# Side-Chain Requirements at the Active-Site Face of a *Paenibacillus* Thioredoxin

## The site and the starting design

The site on this thiol reductase combined surfaces that ask for different chemistry. An exposed tryptophan and several valines offered nonpolar area that a binder could cover, but aspartates and glutamates ringed them, and a nearby loop added an arginine and exposed backbone. A binder therefore had to bury greasy side chains while answering negative charge at the rim. Thioredoxins use a pair of cysteines in a Trp-Cys-Pro-x-Cys motif to reduce disulfide bonds, and that motif lay within this site.

The target was thioredoxin from *Paenibacillus*, possibly one domain of a longer protein: MKKLSSASEFEREIQGDQTAVVKFYADWCPDCKRLDQHFGQIISEYPTFNFYDVNVEELVDVAEGQDVRGIPSLLVFRNGQKVAHLHSANLKTPQQARDFLNTL

The starting binder was a 92-residue helical miniprotein: DYVEDAVRFLRILRREDPELARRIMSMSKEELREFYKELGEDPEAYDRFRSLFRSEEEFRYYFGFFSLFLIYLARYYRRVIERMRRELEEEQ

Co-folded model of the target and the binder:
Amino acid sequence: MKKLSSASEFEREIQGDQTAVVKFYADWCPDCKRLDQHFGQIISEYPTFNFYDVNVEELVDVAEGQDVRGIPSLLVFRNGQKVAHLHSANLKTPQQARDFLNTL
Amino acid sequence: DYVEDAVRFLRILRREDPELARRIMSMSKEELREFYKELGEDPEAYDRFRSLFRSEEEFRYYFGFFSLFLIYLARYYRRVIERMRRELEEEQ
Repeated sequence: MKKLSSASEFEREIQGDQTAVVKFYADWCPDCKRLDQHFGQIISEYPTFNFYDVNVEELVDVAEGQDVRGIPSLLVFRNGQKVAHLHSANLKTPQQARDFLNTL
Repeated sequence: DYVEDAVRFLRILRREDPELARRIMSMSKEELREFYKELGEDPEAYDRFRSLFRSEEEFRYYFGFFSLFLIYLARYYRRVIERMRRELEEEQ
């Protein structure tokens, strides 16, 4: 999993034809910390997806521009287009993350 | 949009626990962060906060939103407060 550190890097990394899965988080977020305990395993289950992190406090404009309304959120991109969006209300367990990724 | 979600969030808090709503409105960003961490780490505090919402779905939405409320607060604070004040005046 690669952390995106600038808006330019975010825009570049979502342009590919491979599925880019971007997790939006903050360091102090309790739900984000709980998800992180299991997310390494989830990443290994989807080797054809590229996984990225965005710290919302560092990239506030990116998060706002993508309509992130809660954390953690999973947003999915192909060819520069957002093709799926999993709101934090539906990302409380690792299985919810798997269920979402299985639809891609 | 953020402003609409923030106004709804604050209205729920003000209706269900006016004292908590006032505390949240007066907290610094760091105080809000610590309060939110406590909600996630203390089951009793978590359950009390959850009870303010009409459904599990509403709670899940606004618990996740609370983090962004904190992050975006300075950017949108005046718009949220003005929207809240105007709505109260119209209801009178």

Every structure and every effect on binding described here was computed, by a model that predicts the complex and scores its interface; nothing was measured.

In the starting model, helix 5 of the binder covered most of the site. Its S67, L70 and I71 lay on target W28, L68 met the target loop V68–G70, and Y72, R75 and Y76 faced the acidic stretch around D61 and E64. Helix 3 added K29 and R33, both salt-bridged to target E57, and Y36, which sat against W28 and P30. On helix 1, D5 paired with target R69. This design was the first template.

## Helix 5 at positions 63, 68 and 76

The first mutant carried F63→Y on helix 5, and it came out behind the template in the prediction. F63 had rested against target D31, whereas Y63 had no confidently placed contact. The added hydroxyl apparently found no partner to repay the lost packing. The template was unchanged.

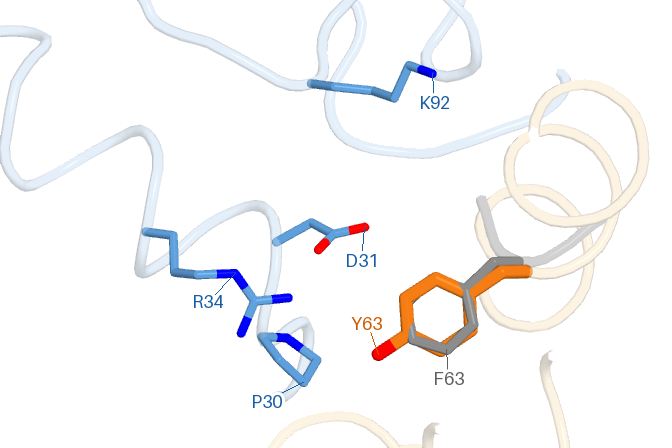
Close-up of F63→Y, with the old side chain gray, the new one orange and target residues P30, D31, R34 and K92 blue. The close-ups each come from a single predicted structure, whose polar contacts are dashed; only those that persist from model to model count as bonds in the text.

Next came L68→M, also on helix 5, which was predicted to leave binding about the same. M68 kept its packing on target V68, R69 and G70 and extended to V56 and I71. Nearby, the S67 side chain gained a hydrogen bond to the backbone of target I71, while the backbone hydrogen bond between binder G64 and that same residue disappeared. Such gains and losses may have offset each other. The template stayed as it was.

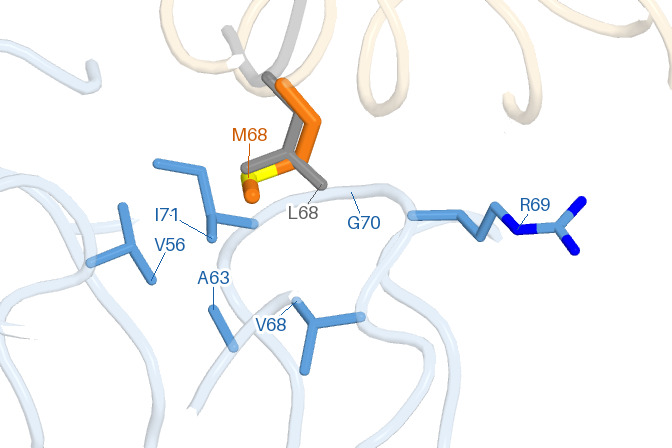
Close-up of L68→M, with target residues V56, A63, V68, R69, G70 and I71.

In the Y76→V mutant, near the acidic end of the site, predicted binding was strongly diminished. Y76 had both packed against target E64 and hydrogen-bonded to it; V76 had no confidently placed contact. Valine is smaller and has no hydroxyl, so it could not replace the hydrogen bond, a likely part of the cost. Y76 was retained.

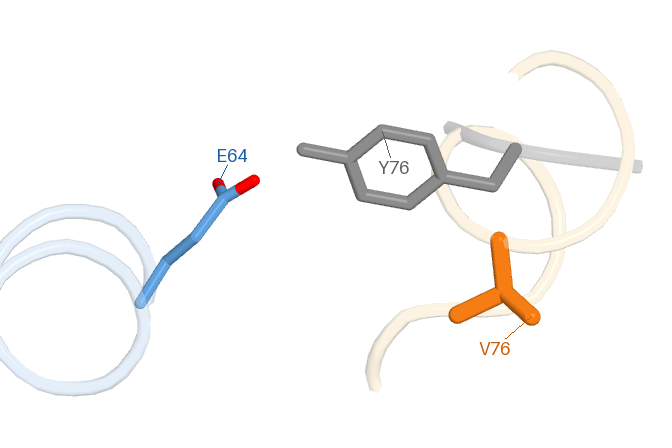
Close-up of Y76→V, with target residue E64.

## Position 33 on helix 3, and positions 61 and 68 on helix 5

Attention moved to helix 3 with R33→K, a substitution predicted to boost binding. Both side chains packed on target W28 and formed a salt bridge with E57, so the positive charge was preserved where an acid called for it. Binder I71 also gained packing on target V60, but the contacts did not otherwise show why lysine was preferred. K33 entered the template.

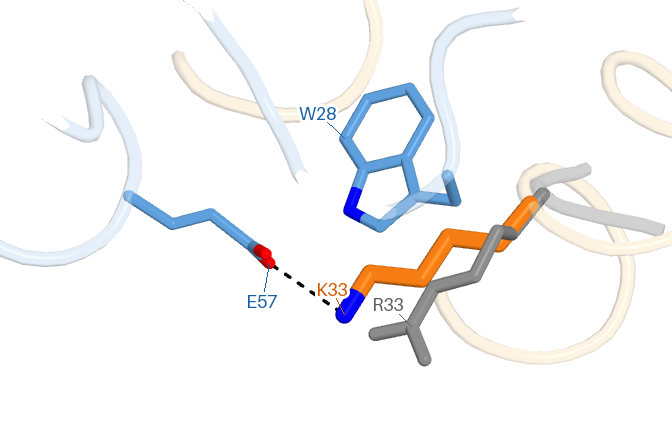
Close-up of R33→K, with target residues W28 and E57.

On this new template, Y61→L was predicted to diminish binding severely. Y61 had packed on target H87, and L61 kept no steady contact with the target. Other contacts went too: the R60 side chain's hydrogen bond to the backbone of A89, F63 against D31, and S67 against target I71. Leucine lacks the broad aromatic ring that had met the histidine, which may be where the trouble began. The substitution was dropped.

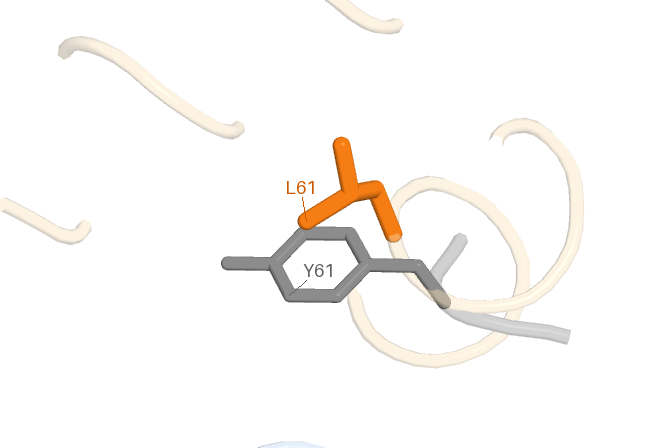
Close-up of Y61→L, with the old binder laid onto the new pose and no target residue near enough to be drawn.

L68→M was then made again, this time beside K33, and the mutant came out ahead in the prediction. M68 packed on target V56 as well as V68, R69 and G70, while F63 lost its contact with D31. The reach to V56 had also appeared in the earlier mutant, which gained nothing, so the contacts do not explain the difference between the two backgrounds. M68 was carried forward.

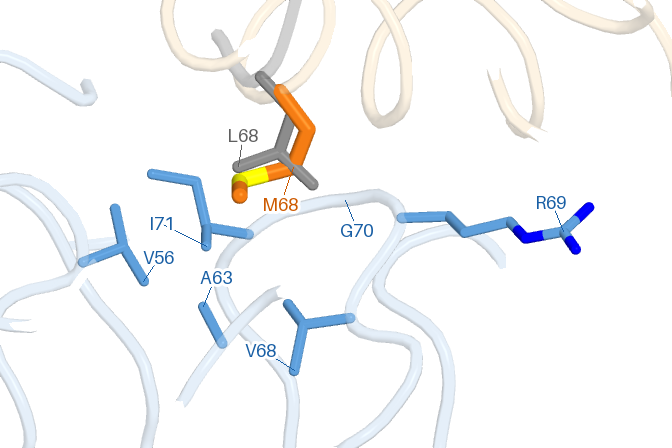
Close-up of L68→M beside K33, with target residues V56, A63, V68, R69, G70 and I71.

## The middle of helix 5, positions 63 to 72

F65→I was predicted to diminish binding. The residue still packed on target R69 and even gained a backbone-to-backbone hydrogen bond with it. Elsewhere, however, K29 and K33 both lost their salt bridges with target E57, and S67 left W28. The loss of those charge pairs is the likelier explanation, rather than anything at position 65 itself. F65 stayed in the template.

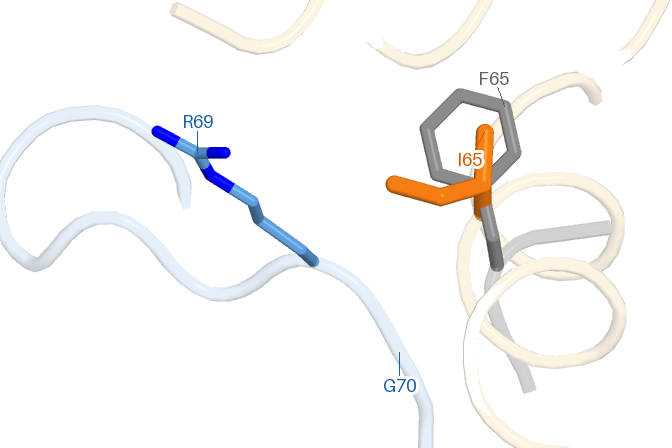
Close-up of F65→I, with target residues R69 and G70.

One helical turn from M68 and facing the acidic stretch, Y72→L was predicted to improve binding. Y72 had packed on target V60 and E64 and had hydrogen-bonded through its side chain to the backbone of E64 and V68. L72 kept the packing and gave up the hydrogen bonds. A fully nonpolar side chain may simply have suited the surface beside V60 better. L72 joined the template.

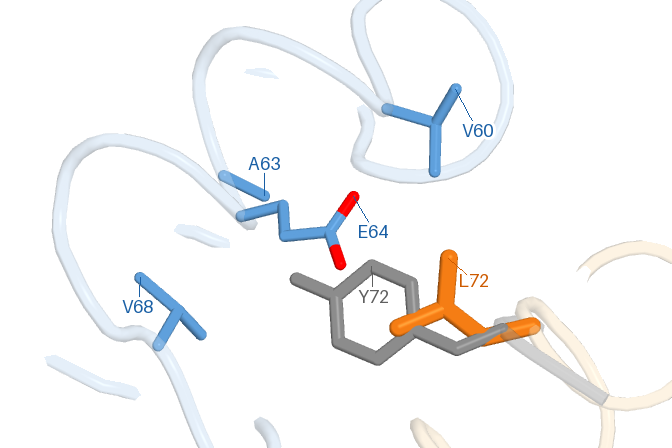
Close-up of Y72→L, with target residues V60, A63, E64 and V68.

Position 63 was revisited with F63→W, and this mutant came out behind in the prediction. F63 had only lightly touched target D31 and K92, while W63 formed a hydrogen bond with D31. That gain evidently did not compensate for something else; tryptophan's greater bulk is one possibility, but the contacts do not show the cost. F63 was kept.

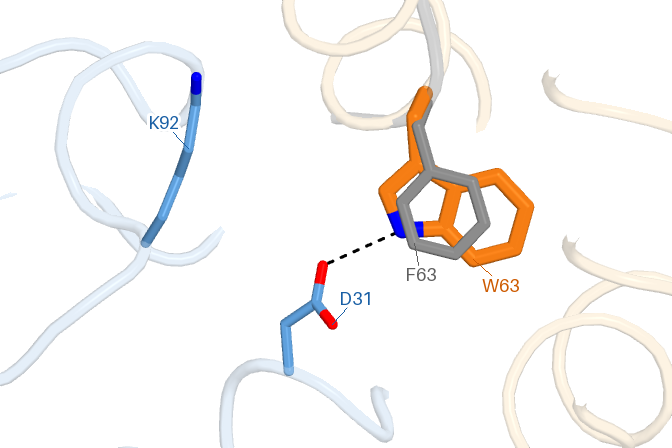
Close-up of F63→W, with target residues D31 and K92.

With I71→F, at the center of the nonpolar contact, predicted binding fell sharply. I71 had packed on target W28, V56 and E57; F71 held all of these and added A26. Y2, on helix 1, also gained contacts with E64, V68 and R69, although K29 lost its salt bridge with E57. Since contact mostly grew, the penalty probably reflected the size of phenylalanine in a place that suited isoleucine. I71 remained.

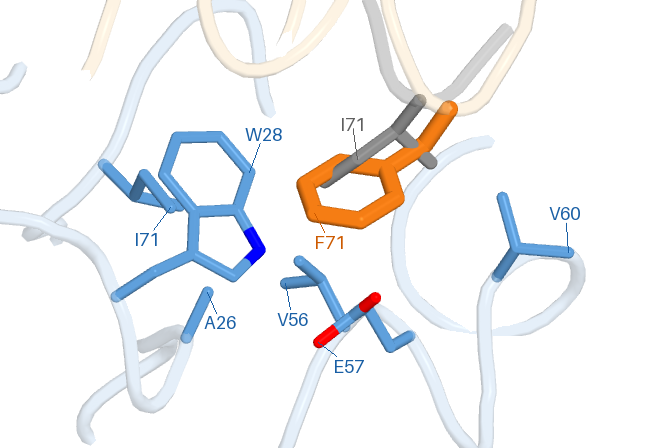
Close-up of I71→F, with target residues A26, W28, V56, E57, V60 and I71.

## From position 60 to position 75, and back to helix 3

The next mutant combined R60→N, near the start of helix 5, with L70→I, farther along it, and was predicted to bind better than the template. N60 still packed on target A89 and K92 but lost arginine's hydrogen bond to the A89 backbone, and I70 stayed on W28 as L70 had. Taking a positive charge away from K92 may have helped, though the two substitutions were never separated. Both became part of the template.

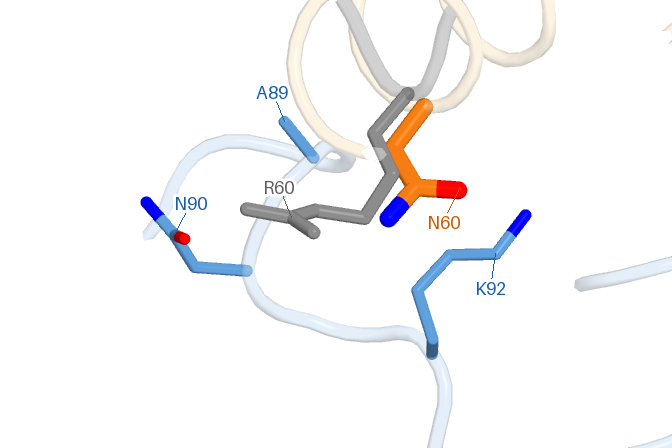
Close-up of R60→N, with target residues A89, N90 and K92.

A fourfold mutant followed: A21→L on helix 2, with F63→D, F65→I and L72→Y on helix 5. Its predicted binding was essentially level with the template's. L21, like A21, made no steady contact. D63 formed a salt bridge with target K92 but also sat near the like charge of D31, and Y72 recovered its side-chain hydrogen bonds to the backbone of E64 and V68. Against these gains, the G64 backbone hydrogen bond with target I71 was lost, as were S67's packing on W28 and M68's on V56. The changes may have cancelled out, and none was adopted.

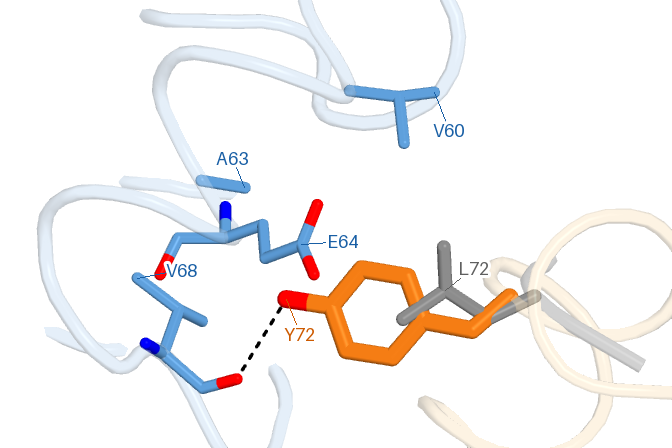
Close-up of L72→Y from the fourfold mutant, with target residues V60, A63, E64 and V68.

K33→Y and R75→K were then tested together, and the pair was predicted to weaken binding. Y33 still packed on target W28 but met E57 with a hydrogen bond instead of a salt bridge. K75 kept its salt bridge with E64 and lost the one with D61. Less charge pairing with the target's acids is a reasonable explanation, although the share of each substitution is unknown. The template kept K33 and R75.

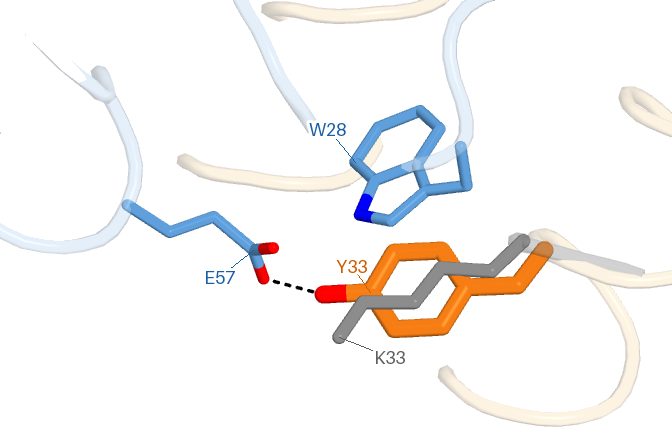
Close-up of K33→Y, with target residues W28 and E57.

## The W28 contact and its neighbors

I71→V, a trim of the side chain over W28, was predicted to make no real difference. V71 still packed on target W28 and V60 but no longer on V56. Valine is only slightly smaller and equally nonpolar, which fits so mild an effect. The template kept I71.

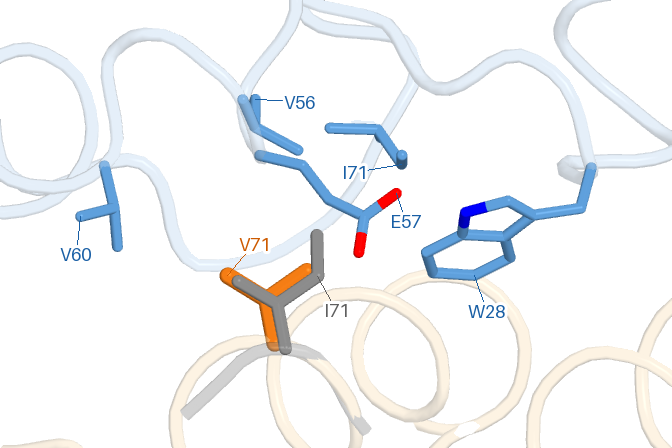
Close-up of I71→V, with target residues W28, V56, E57, V60 and I71.

Another fourfold mutant joined K33→R, F63→L, F65→L and L72→V, and its predicted binding dropped steeply. R33 reproduced lysine's contacts with W28 and E57. L63 and L65 made only light contact, V72 held E64 but lost V60, S67 left W28, and the G64 backbone hydrogen bond with target I71 was gone. Smaller side chains at several positions may have thinned the nonpolar contact, but no single substitution can be blamed. All four were set aside.

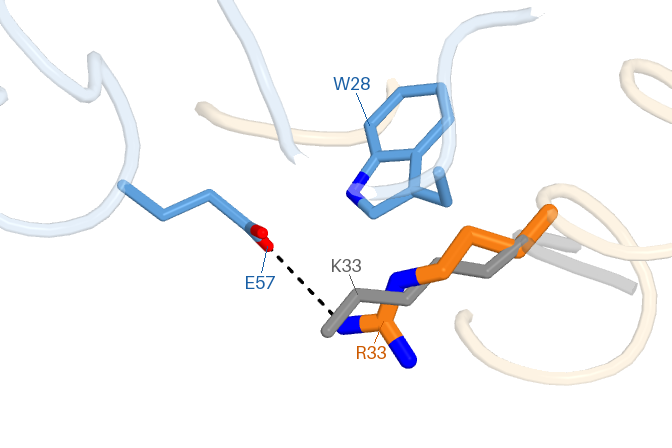
Close-up of K33→R from this fourfold mutant, with target residues W28 and E57.

The mutant combining K33→R, F63→D, G64→A and M68→L also fell far behind in the prediction. D63 again lay near D31, this time without a salt bridge to K92. A64 lost the backbone hydrogen bond with target I71, and L68 no longer reached V56. Uncompensated repulsion between D63 and D31 could have contributed, but the four effects cannot be separated. The template was unchanged.

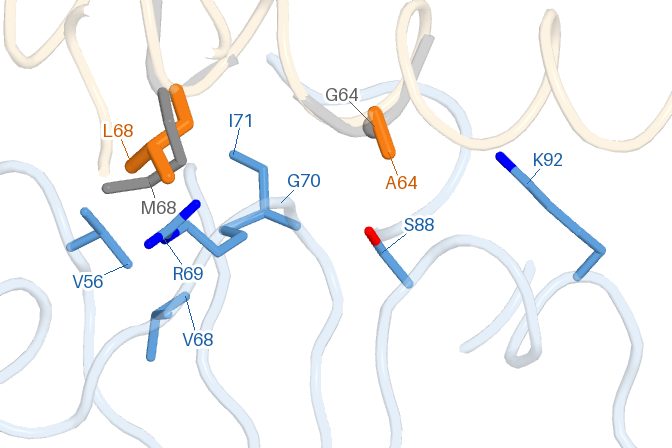
Close-up of M68→L and G64→A, with target residues V56, V68, R69, G70, I71, S88 and K92.

F65→I, I71→V, A74→D and Y77→Q, all on helix 5, were introduced together, and this mutant was predicted to bind better than the template. I65 touched R69 lightly, V71 packed on W28 and V56, and neither D74 nor Q77 met the target. Y2 gained packing on E64 and side-chain hydrogen bonds to the backbone of E64 and V68, while K29 lost its salt bridge with E57 and G64 its backbone hydrogen bond with target I71. The Y2 contacts may have helped, but similar ones had accompanied poor predictions before, so the gain remains only partly explained. All four substitutions were carried forward.

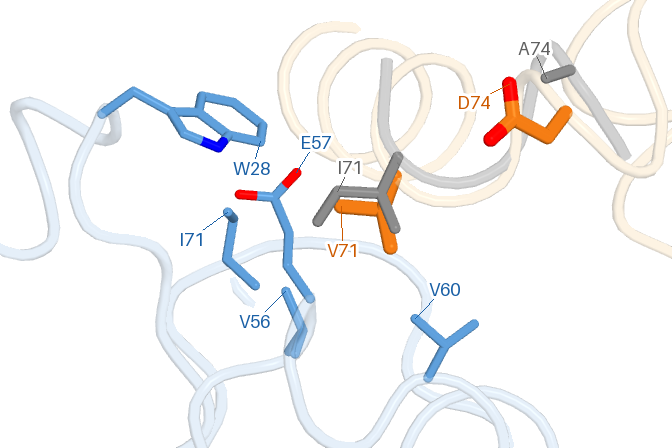
Close-up of I71→V and A74→D, with target residues W28, V56, E57, V60 and I71.

This last mutant was the best design overall, predicted to bind far better than the starting one: DYVEDAVRFLRILRREDPELARRIMSMSKEELKEFYKELGEDPEAYDRFRSLFRSEEEFNYYFGIFSMFIVLLDRYQRRVIERMRRELEEEQ

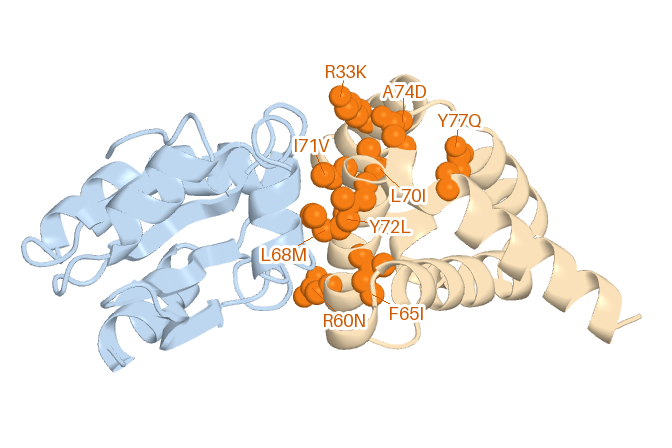
The whole final complex, with the target pale blue, the binder pale orange and the side chains that differ from the start shown as orange spheres.

## What this target wants from a binder

The predictions favored a nonpolar strip on helix 5 laid over W28 and its surroundings. At position 71, isoleucine and valine were interchangeable when tested alone, while phenylalanine was heavily penalized. Leucine at 72 was favored over tyrosine in the direct comparison, and isoleucine at 70 was accepted alongside N60. Methionine at 68 suited the V68–G70 loop, although its advantage depended on the background.

Around this strip, the target's acids called for positive charge. Lysine at 33, packed on W28 and paired with E57, was preferred to arginine in the one isolated test. R75 bridged D61 and E64, and its replacement by lysine was tested only together with the loss of K33. Near K92, the better design had a neutral asparagine at 60 instead of arginine, again in a paired change.

Two tyrosines appeared hard to replace: Y61, which packed on H87 in the early templates, and Y76, which hydrogen-bonded to E64. Leucine at the first and valine at the second brought large predicted losses. Phenylalanine at 63 was favored over tyrosine and tryptophan, and an aspartate there risked repulsion from D31 unless K92 answered it.

The predictions thus advise against oversized aromatics at 71, against trimming Y61 or Y76, and against giving up positive charge opposite E57. Position 65 needs more caution: isoleucine fared poorly alone, yet belonged to the best combination. G64 was replaced only within a larger set, and D5, Y36, G40 and S67 were never varied, so their importance rests on modelled contacts alone.